Biochemist: The target is a GntR family transcriptional regulator from an unclassified Rhodococcus: MRQRIPSIAERTEVAIELGIIKPGEELTPRLQKKLAQTIQIAEGEEAEAVEAAASDPVVLIAKVHADLLKAGLTSFAADRIAAAIAPQIWRDN

The starting antibody Fv is: VH: QVQLVQSGAEVKKPGASVKVSCKVSGYNFNHLVIHWVRQAPGKGLEWMGGFLPILEHAIYAQKFQGRVTMTEDTSTDTAYMELSSLRSEDTAVYYCATSSLNPRLFGVFSPWGRGTLVTVSS VL: QSALTQPPSASGSPGQSVTISCTGTSSDVRYIDYVSWYQQHPGKAPKLMIYEVSKRPSGVPDRFSGSKSGNTASLTVSGLQAEDEADYYCSSYLNLRSPPVFGTGTKVTVL

This is the structural model for those sequences.
Amino acid sequence: MRQRIPSIAERTEVAIELGIIKPGEELTPRLQKKLAQTIQIAEGEEAEAVEAAASDPVVLIAKVHADLLKAGLTSFAADRIAAAIAPQIWRDN
Amino acid sequence: QVQLVQSGAEVKKPGASVKVSCKVSGYNFNHLVIHWVRQAPGKGLEWMGGFLPILEHAIYAQKFQGRVTMTEDTSTDTAYMELSSLRSEDTAVYYCATSSLNPRLFGVFSPWGRGTLVTVSS
Amino acid sequence: QSALTQPPSASGSPGQSVTISCTGTSSDVRYIDYVSWYQQHPGKAPKLMIYEVSKRPSGVPDRFSGSKSGNTASLTVSGLQAEDEADYYCSSYLNLRSPPVFGTGTKVTVL
């Protein structure tokens, strides 16, 4: 379990942005809990999306290919290198 | 897979109210934002507002403030949109759609319901 | 309030490419970084094709691509097929105080 606990200032800022309270108003304990949960869910979804993209073999293979082209390899050379390493990327991810 | 099932078509007279439902399945209802988007015949898409079940809070488009109410029933994972003081220009297909609570994806709508036609005629 | 302007129509022959623009007027340049694109066939709900300018959801063919330049986002449909004939809408969202807005829509015709 890796969820951080958002600060009161963070929760307050989100609540003001959403129009739940006005600037200078205090959050009830119920809203503090709900806002903490909301921030934690949103951060968890962002972390899952980042991890999924970083470990997706199709994304990883495409990135390798693009990086080879940027390094100045021809499309033919980039295709051959990406094809040669794709089985390893697929197995490792 | 998130699935959205909307209530059936409605015919209303001017001045009446309509309440459209959107039943959500296949995901935690409290982890979604439920948006309402309408489309008049032959016209474009118009965002009406969004509801955050976890916060029991709605955000309304300024155009609809005072006429629209967005609610839910957490026991049935169902969102509702009620539009009051109907006029003929409110004739439209009303869609529900979902998005993530992630701020980067809040305005990214997928999936969509099939739509509910509301016809306002004398 | 900023609007997203699209051309009302675009057309191409099968196998060609069509590019649709989406131009905003927001002073916050980050607005363009959150553009999404939706495809809508007649009588059907919109379907998400592109989000965050250039990302494709699972199940969307790679002949749909998105890009940006300046205050304009673009959707390109390459290898145009008959089923690509539809209305296309961009949308954007900056933050919770700047609620989602849809573009004016573009009818794509496959000739």

Structural biologist: The structures and binding effects, however plausible, are all computed rather than measured.

Biochemist: Numbering sequentially along each chain, with H: for heavy, L: for light and no prefix for the target, is binding preserved with L:P100A in CDR-L3?

Structural biologist: Preserved and improved, the prediction says. The starting antibody has no reliable placement on the target, and L:Ala100 makes no lasting contact, so contacts don't explain the gain. Removing proline may let the loop settle differently. This candidate becomes the parent sequence.

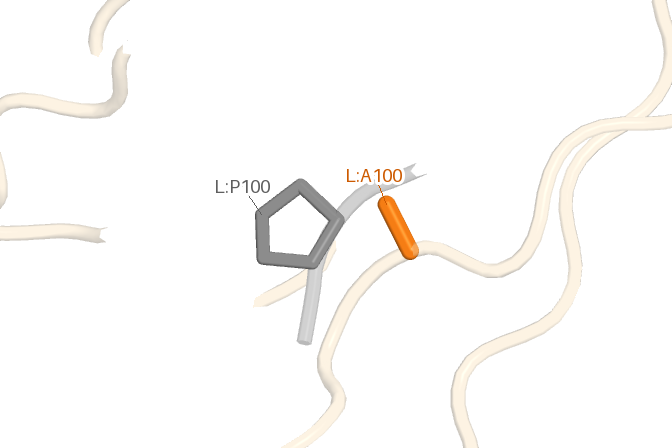
The L:P100A site, with no target residue near enough to draw; close-ups show old side chains in gray, new ones in orange and target residues in blue. The close-ups each come from a single predicted structure, whose polar contacts are dashed; the description keeps to bonds found in a majority of the models.

Biochemist: Would L:L96R, in the same loop, be preferred over the parent sequence?

Structural biologist: Yes, it's predicted to bind better. L:Leu96 rests against Glu17 and Leu18 on a target helix. Arginine keeps both contacts and adds a salt bridge to Glu17, which probably helps. Elsewhere, H:Glu56 gains a salt bridge to Lys34. The swap is carried forward.

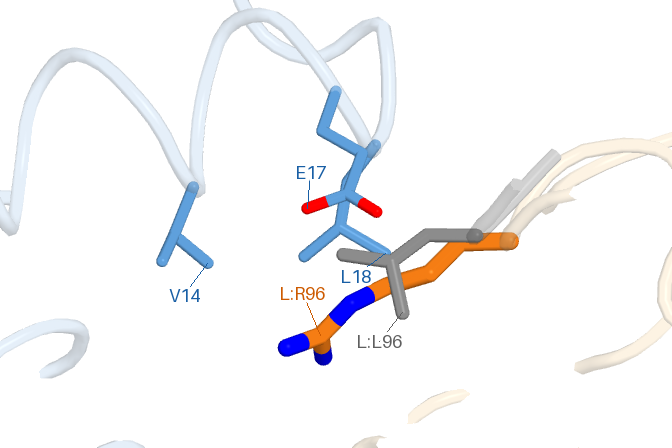
L:L96R beside target Val14, Glu17 and Leu18.

Biochemist: Would L:R96K strengthen the antibody's grip?

Structural biologist: No, it greatly weakens the predicted grip. L:Arg96 touches Leu18 and pairs with Glu17, whereas the lysine candidate cannot be placed with confidence. Positive charge alone seems insufficient; arginine's longer reach and broad guanidinium group may matter. Arginine stays.

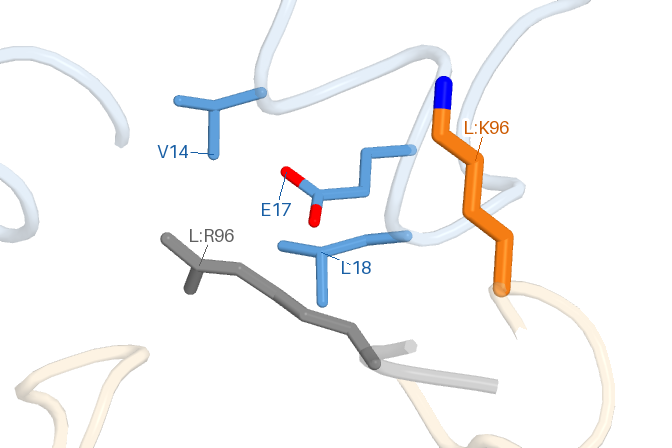
L:R96K laid onto the earlier design's pose, with target Val14, Glu17 and Leu18.

Biochemist: Would you expect H:L55F, in CDR-H2, to destabilise the complex?

Structural biologist: Yes, I'd expect it to be severely destabilised. H:Leu55 nestles among Ile20, Lys34 and Leu35, and with phenylalanine no convincing arrangement emerges. Both are hydrophobic, so I suspect the rigid ring is the wrong shape for that space.

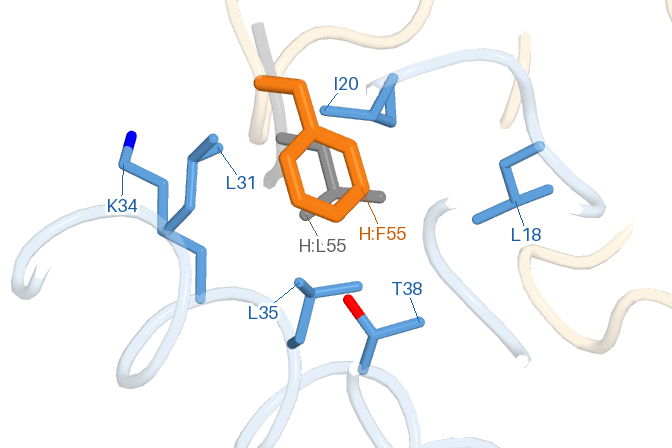
H:L55F among target Ile20, Lys34 and Leu35.

Biochemist: Is binding preserved with H:N102W, in CDR-H3?

Structural biologist: No, predicted binding is sharply reduced. H:Asn102 hydrogen-bonds to Glu46, while the tryptophan candidate has no dependable binding mode. The indole may be too bulky to sit against this helix.

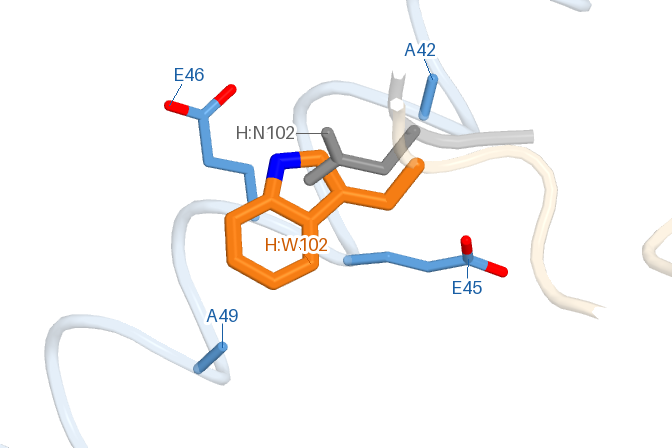
H:N102W near target Ala42, Glu45 and Glu46.

Biochemist: Would H:Y27Q, in CDR-H1, be preferred for engaging the target?

Structural biologist: No; neither it nor the parent sequence is predicted to bind better. H:Tyr27 only grazes Glu45, and glutamine makes no persistent contact. The salt bridge from H:Glu56 to Lys34 also disappears, suggesting that it contributes little. The swap isn't kept.

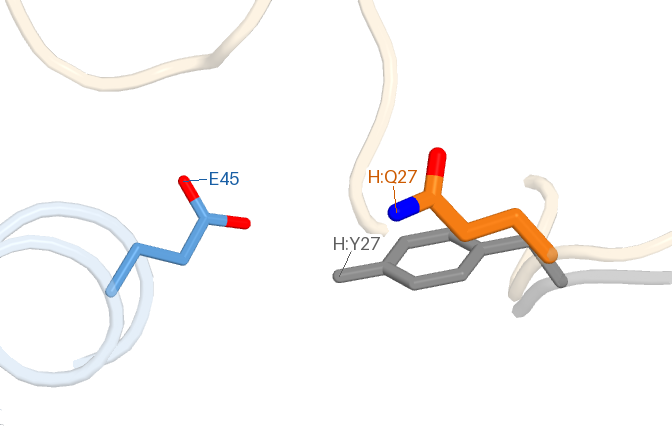
H:Y27Q with target Glu45.

Biochemist: Would L:R97M, in CDR-L3, strengthen the grip?

Structural biologist: No, modelled binding stays roughly where it is. L:Arg97 hydrogen-bonds to the Glu17 backbone and lies against Leu18 and Gly19. Methionine retains only the Leu18 contact, and H:Leu55 loses touch with Ile20. Those losses appear tolerable here.

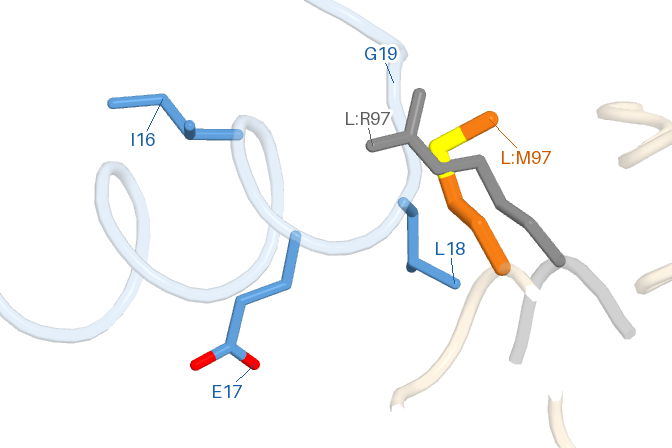
L:R97M alongside target Glu17, Leu18 and Gly19.

Biochemist: Would you expect L:R97L to destabilise the complex?

Structural biologist: No, its predicted stability is about the same. Leucine also keeps only the Leu18 contact, while H:Phe106 settles more closely onto that residue. Arginine's charge and hydrogen bond seem dispensable here, but with no gain from either swap, L:Arg97 remains.

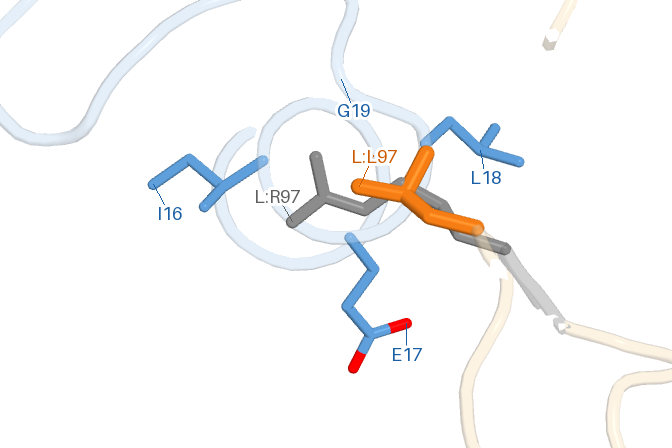
L:R97L alongside target Glu17, Leu18 and Gly19.

Biochemist: Is binding preserved in the H:L101E candidate, in CDR-H3?

Structural biologist: No, it's predicted to fall steeply. H:Leu101 covers Thr38 and Ile41, and with glutamate the antibody's position becomes uncertain. Burying a charge against that largely nonpolar patch is probably costly, and nearby Glu45 may repel it.

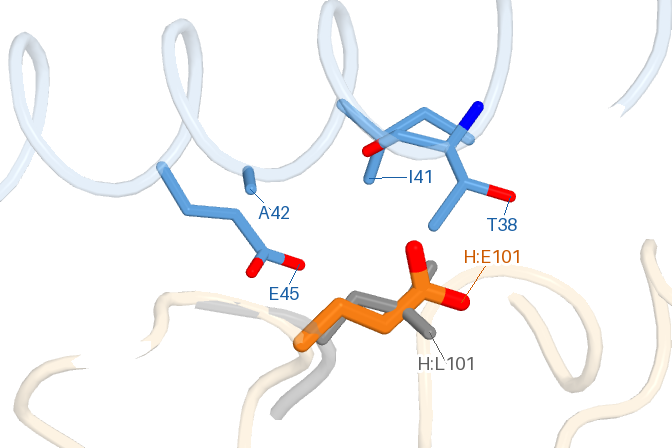
H:L101E facing target Thr38, Ile41, Ala42 and Glu45.

Biochemist: Would H:I59D, in CDR-H2, be preferred over the parent sequence?

Structural biologist: No, the parent sequence is predicted to bind far better. H:Ile59 merely brushes Leu18, yet aspartate leaves no trustworthy model of the complex. So light a contact doesn't explain so large a loss, though a carboxylate may be unwelcome at the edge of a hydrophobic cluster.

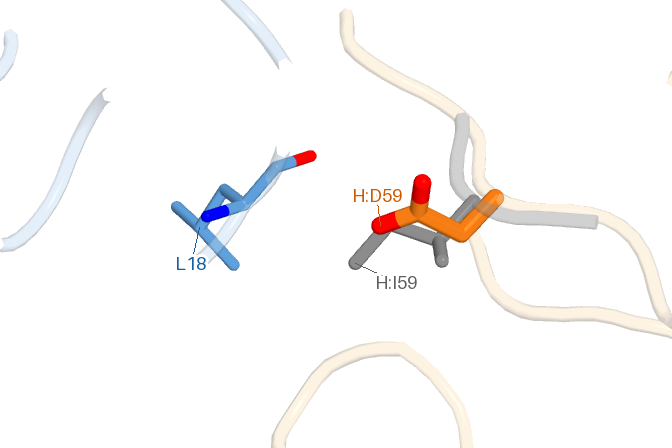
H:I59D next to target Leu18.

Biochemist: Would H:F106D, in CDR-H3, tighten the hold on the target?

Structural biologist: No, it loosens the predicted hold. H:Phe106 makes glancing contact with Leu18, and aspartate makes none that lasts. H:Leu52 also loses Leu18, although H:Asn102 gains a backbone hydrogen bond with Glu45. Again, an acid may disturb the nonpolar surroundings of Leu18.

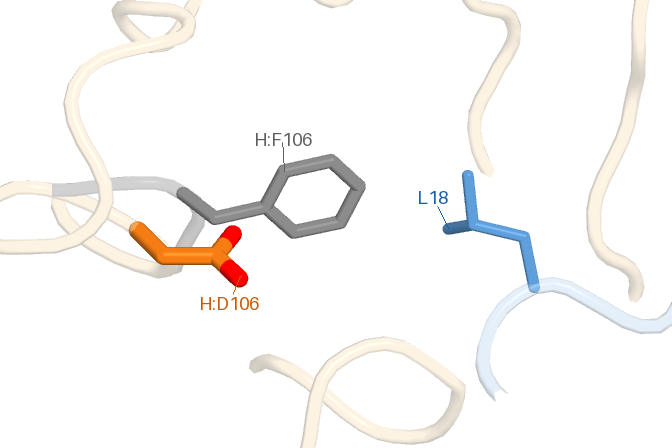
H:F106D with target Leu18.

Biochemist: Would you expect H:I54Y, in CDR-H2, to destabilise the complex?

Structural biologist: Yes, the modelled complex is less stable. H:Ile54 sits on Gln37 and Thr38. Tyrosine instead lies against Lys34 and Gln37, with a backbone hydrogen bond to the former and a hydrogen bond to the latter. H:His57 gains contact with Leu18, and H:Leu101 with Ala42, but H:Leu55 loses Ile20. The additions apparently don't make up for the original fit.

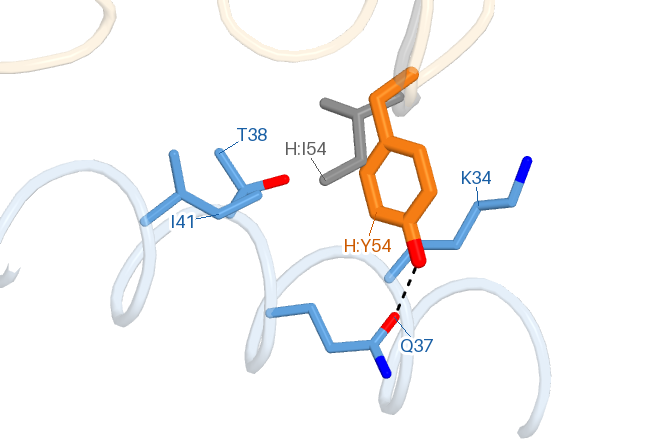
H:I54Y near target Lys34, Gln37 and Thr38.

Biochemist: Is binding preserved with H:I54W?

Structural biologist: No, computed binding is reduced. Where isoleucine meets Gln37 and Thr38, tryptophan yields no reliable arrangement to inspect. With both aromatics falling behind, this position seems to suit a compact side chain.

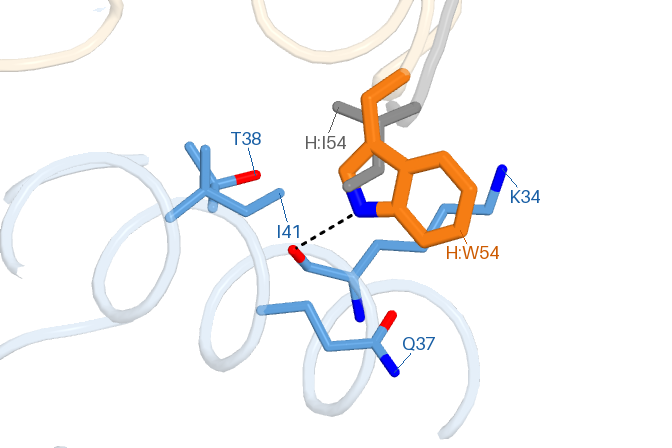
H:I54W near target Lys34, Gln37, Thr38 and Ile41.

Biochemist: Would H:L52Y, also in CDR-H2, be the preferred candidate?

Structural biologist: No, the parent sequence binds better in the prediction. Both side chains contact Leu18. With tyrosine, H:Ile59 gains packing against Leu18, H:Leu101 against Ala42 and H:Asn102 against Glu46, but H:Leu55 loses Ile20 and L:Arg97 loses Leu18. The larger ring may shift the interface unfavorably.

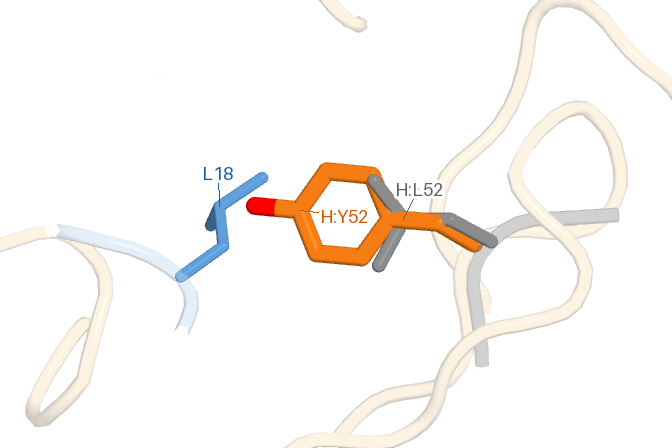
H:L52Y beside target Leu18.

Biochemist: Would H:Y27V, in CDR-H1, strengthen the grip?

Structural biologist: No, predicted binding hardly moves. Valine gives up tyrosine's faint contact with Glu45 and finds no steady replacement, which fits a peripheral position. The parent sequence stands.

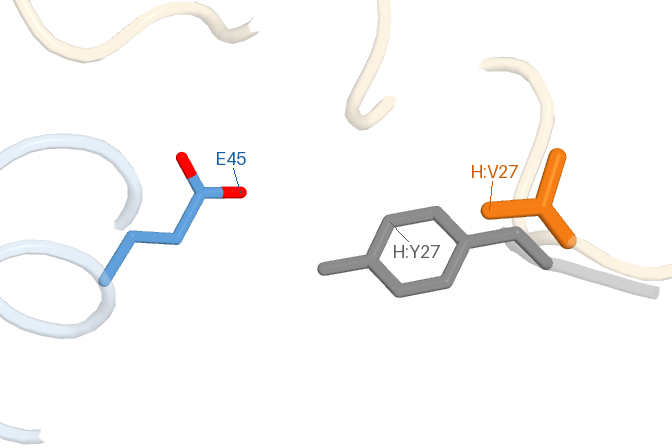
H:Y27V with target Glu45.

Biochemist: Would you expect H:Y27A to destabilise the complex?

Structural biologist: No, I'd expect much the same stability. Alanine likewise loses the touch on Glu45, while H:His57 gains packing against Leu18. The ring appears unnecessary in this parent sequence, but removing it brings no advantage, so it stays.

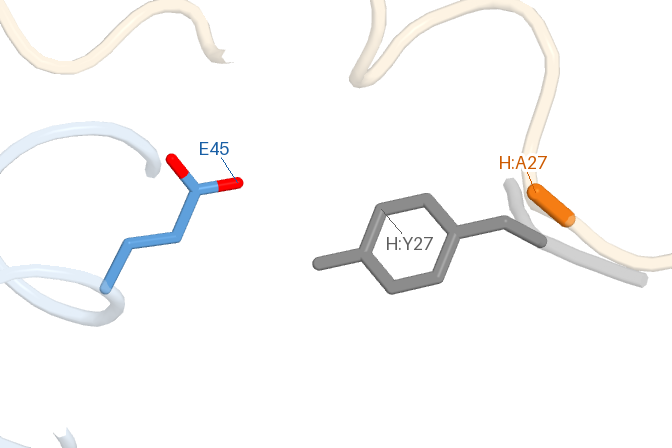
H:Y27A with target Glu45.

Biochemist: Is binding preserved with H:N102I, in CDR-H3?

Structural biologist: Preserved and greatly improved, according to the prediction. Asparagine's hydrogen bond to Glu46 gives way to isoleucine packing against Ala42, Glu45 and Glu46. Glutamates have nonpolar stems, and a modest branched side chain may fit against them where tryptophan could not. Glu45 also trades a hydrogen bond with H:Ser100 for one with H:Tyr27, and H:Phe106 closes onto Leu18. This becomes the parent sequence.

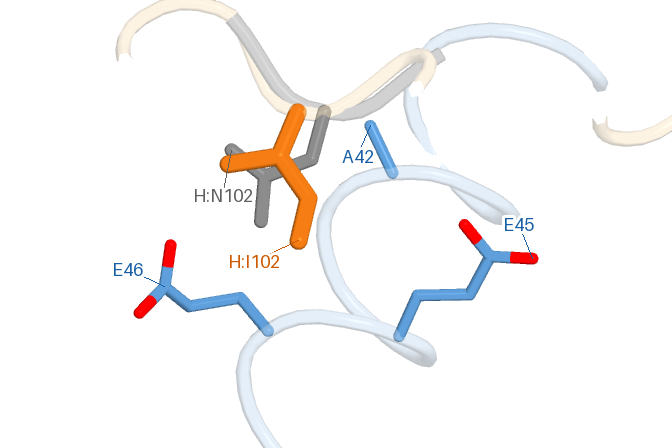
H:N102I near target Ala42, Glu45 and Glu46.

Biochemist: Would H:H57L, in CDR-H2, be preferred over that parent sequence?

Structural biologist: No, the parent sequence is expected to bind better. Leucine keeps histidine's contacts with Leu18 and Ile20 but cannot make its hydrogen bond to the Leu18 backbone, a plausible cause. Neighbors change too: H:Ile54 trades Gln37 for Ile41, L:Arg97 gains Gly19, H:Leu55 loses Ile20 and H:Phe106 loses Leu18. Histidine stays.

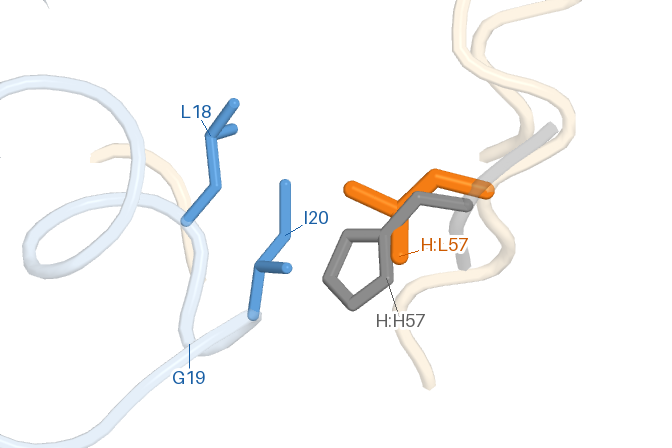
H:H57L beside target Leu18, Gly19 and Ile20.

Biochemist: Which candidate comes out best overall?

Structural biologist: The one carrying L:P100A/L:L96R/H:N102I. It's predicted to bind far better than the start, with moderate confidence in the modelled interface. Its sequence is: VH: QVQLVQSGAEVKKPGASVKVSCKVSGYNFNHLVIHWVRQAPGKGLEWMGGFLPILEHAIYAQKFQGRVTMTEDTSTDTAYMELSSLRSEDTAVYYCATSSLIPRLFGVFSPWGRGTLVTVSS VL: QSALTQPPSASGSPGQSVTISCTGTSSDVRYIDYVSWYQQHPGKAPKLMIYEVSKRPSGVPDRFSGSKSGNTASLTVSGLQAEDEADYYCSSYLNRRSPAVFGTGTKVTVL

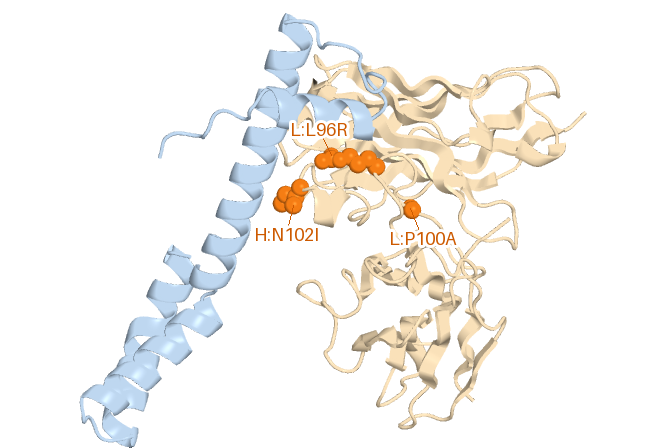
The whole final complex, with the target pale blue, the antibody pale orange and side chains that differ from the start as orange spheres.

Biochemist: So what does this target want from a binder?

Structural biologist: The predictions favor medium-sized aliphatic side chains along its helical surface: H:Ile54 on Gln37 and Thr38, H:Leu55 among Ile20, Lys34 and Leu35, H:Leu101 on Thr38 and Ile41, and H:Ile102 on Ala42, Glu45 and Glu46. They also favor surrounding Leu18 with nonpolar H:Leu52, H:Ile59 and H:Phe106, with H:His57 hydrogen-bonding to its backbone.

In CDR-L3, they favor L:Arg96 paired with Glu17, and L:Ala100 over proline. The final model also pairs H:Glu56 with Arg30 and H:Arg104 with Glu46, though no swap tests either. H:Tyr27 and L:Arg97 look tolerant, at least before H:Ile102 is present.

The predictions argue against aromatic replacements for H:Leu52, H:Ile54 or H:Leu55, tryptophan in place of H:Ile102, and acids in place of H:Ile59, H:Leu101 or H:Phe106. They also discourage lysine for L:Arg96 and leucine for H:His57, where matching the charge or the rough size doesn't appear to be enough.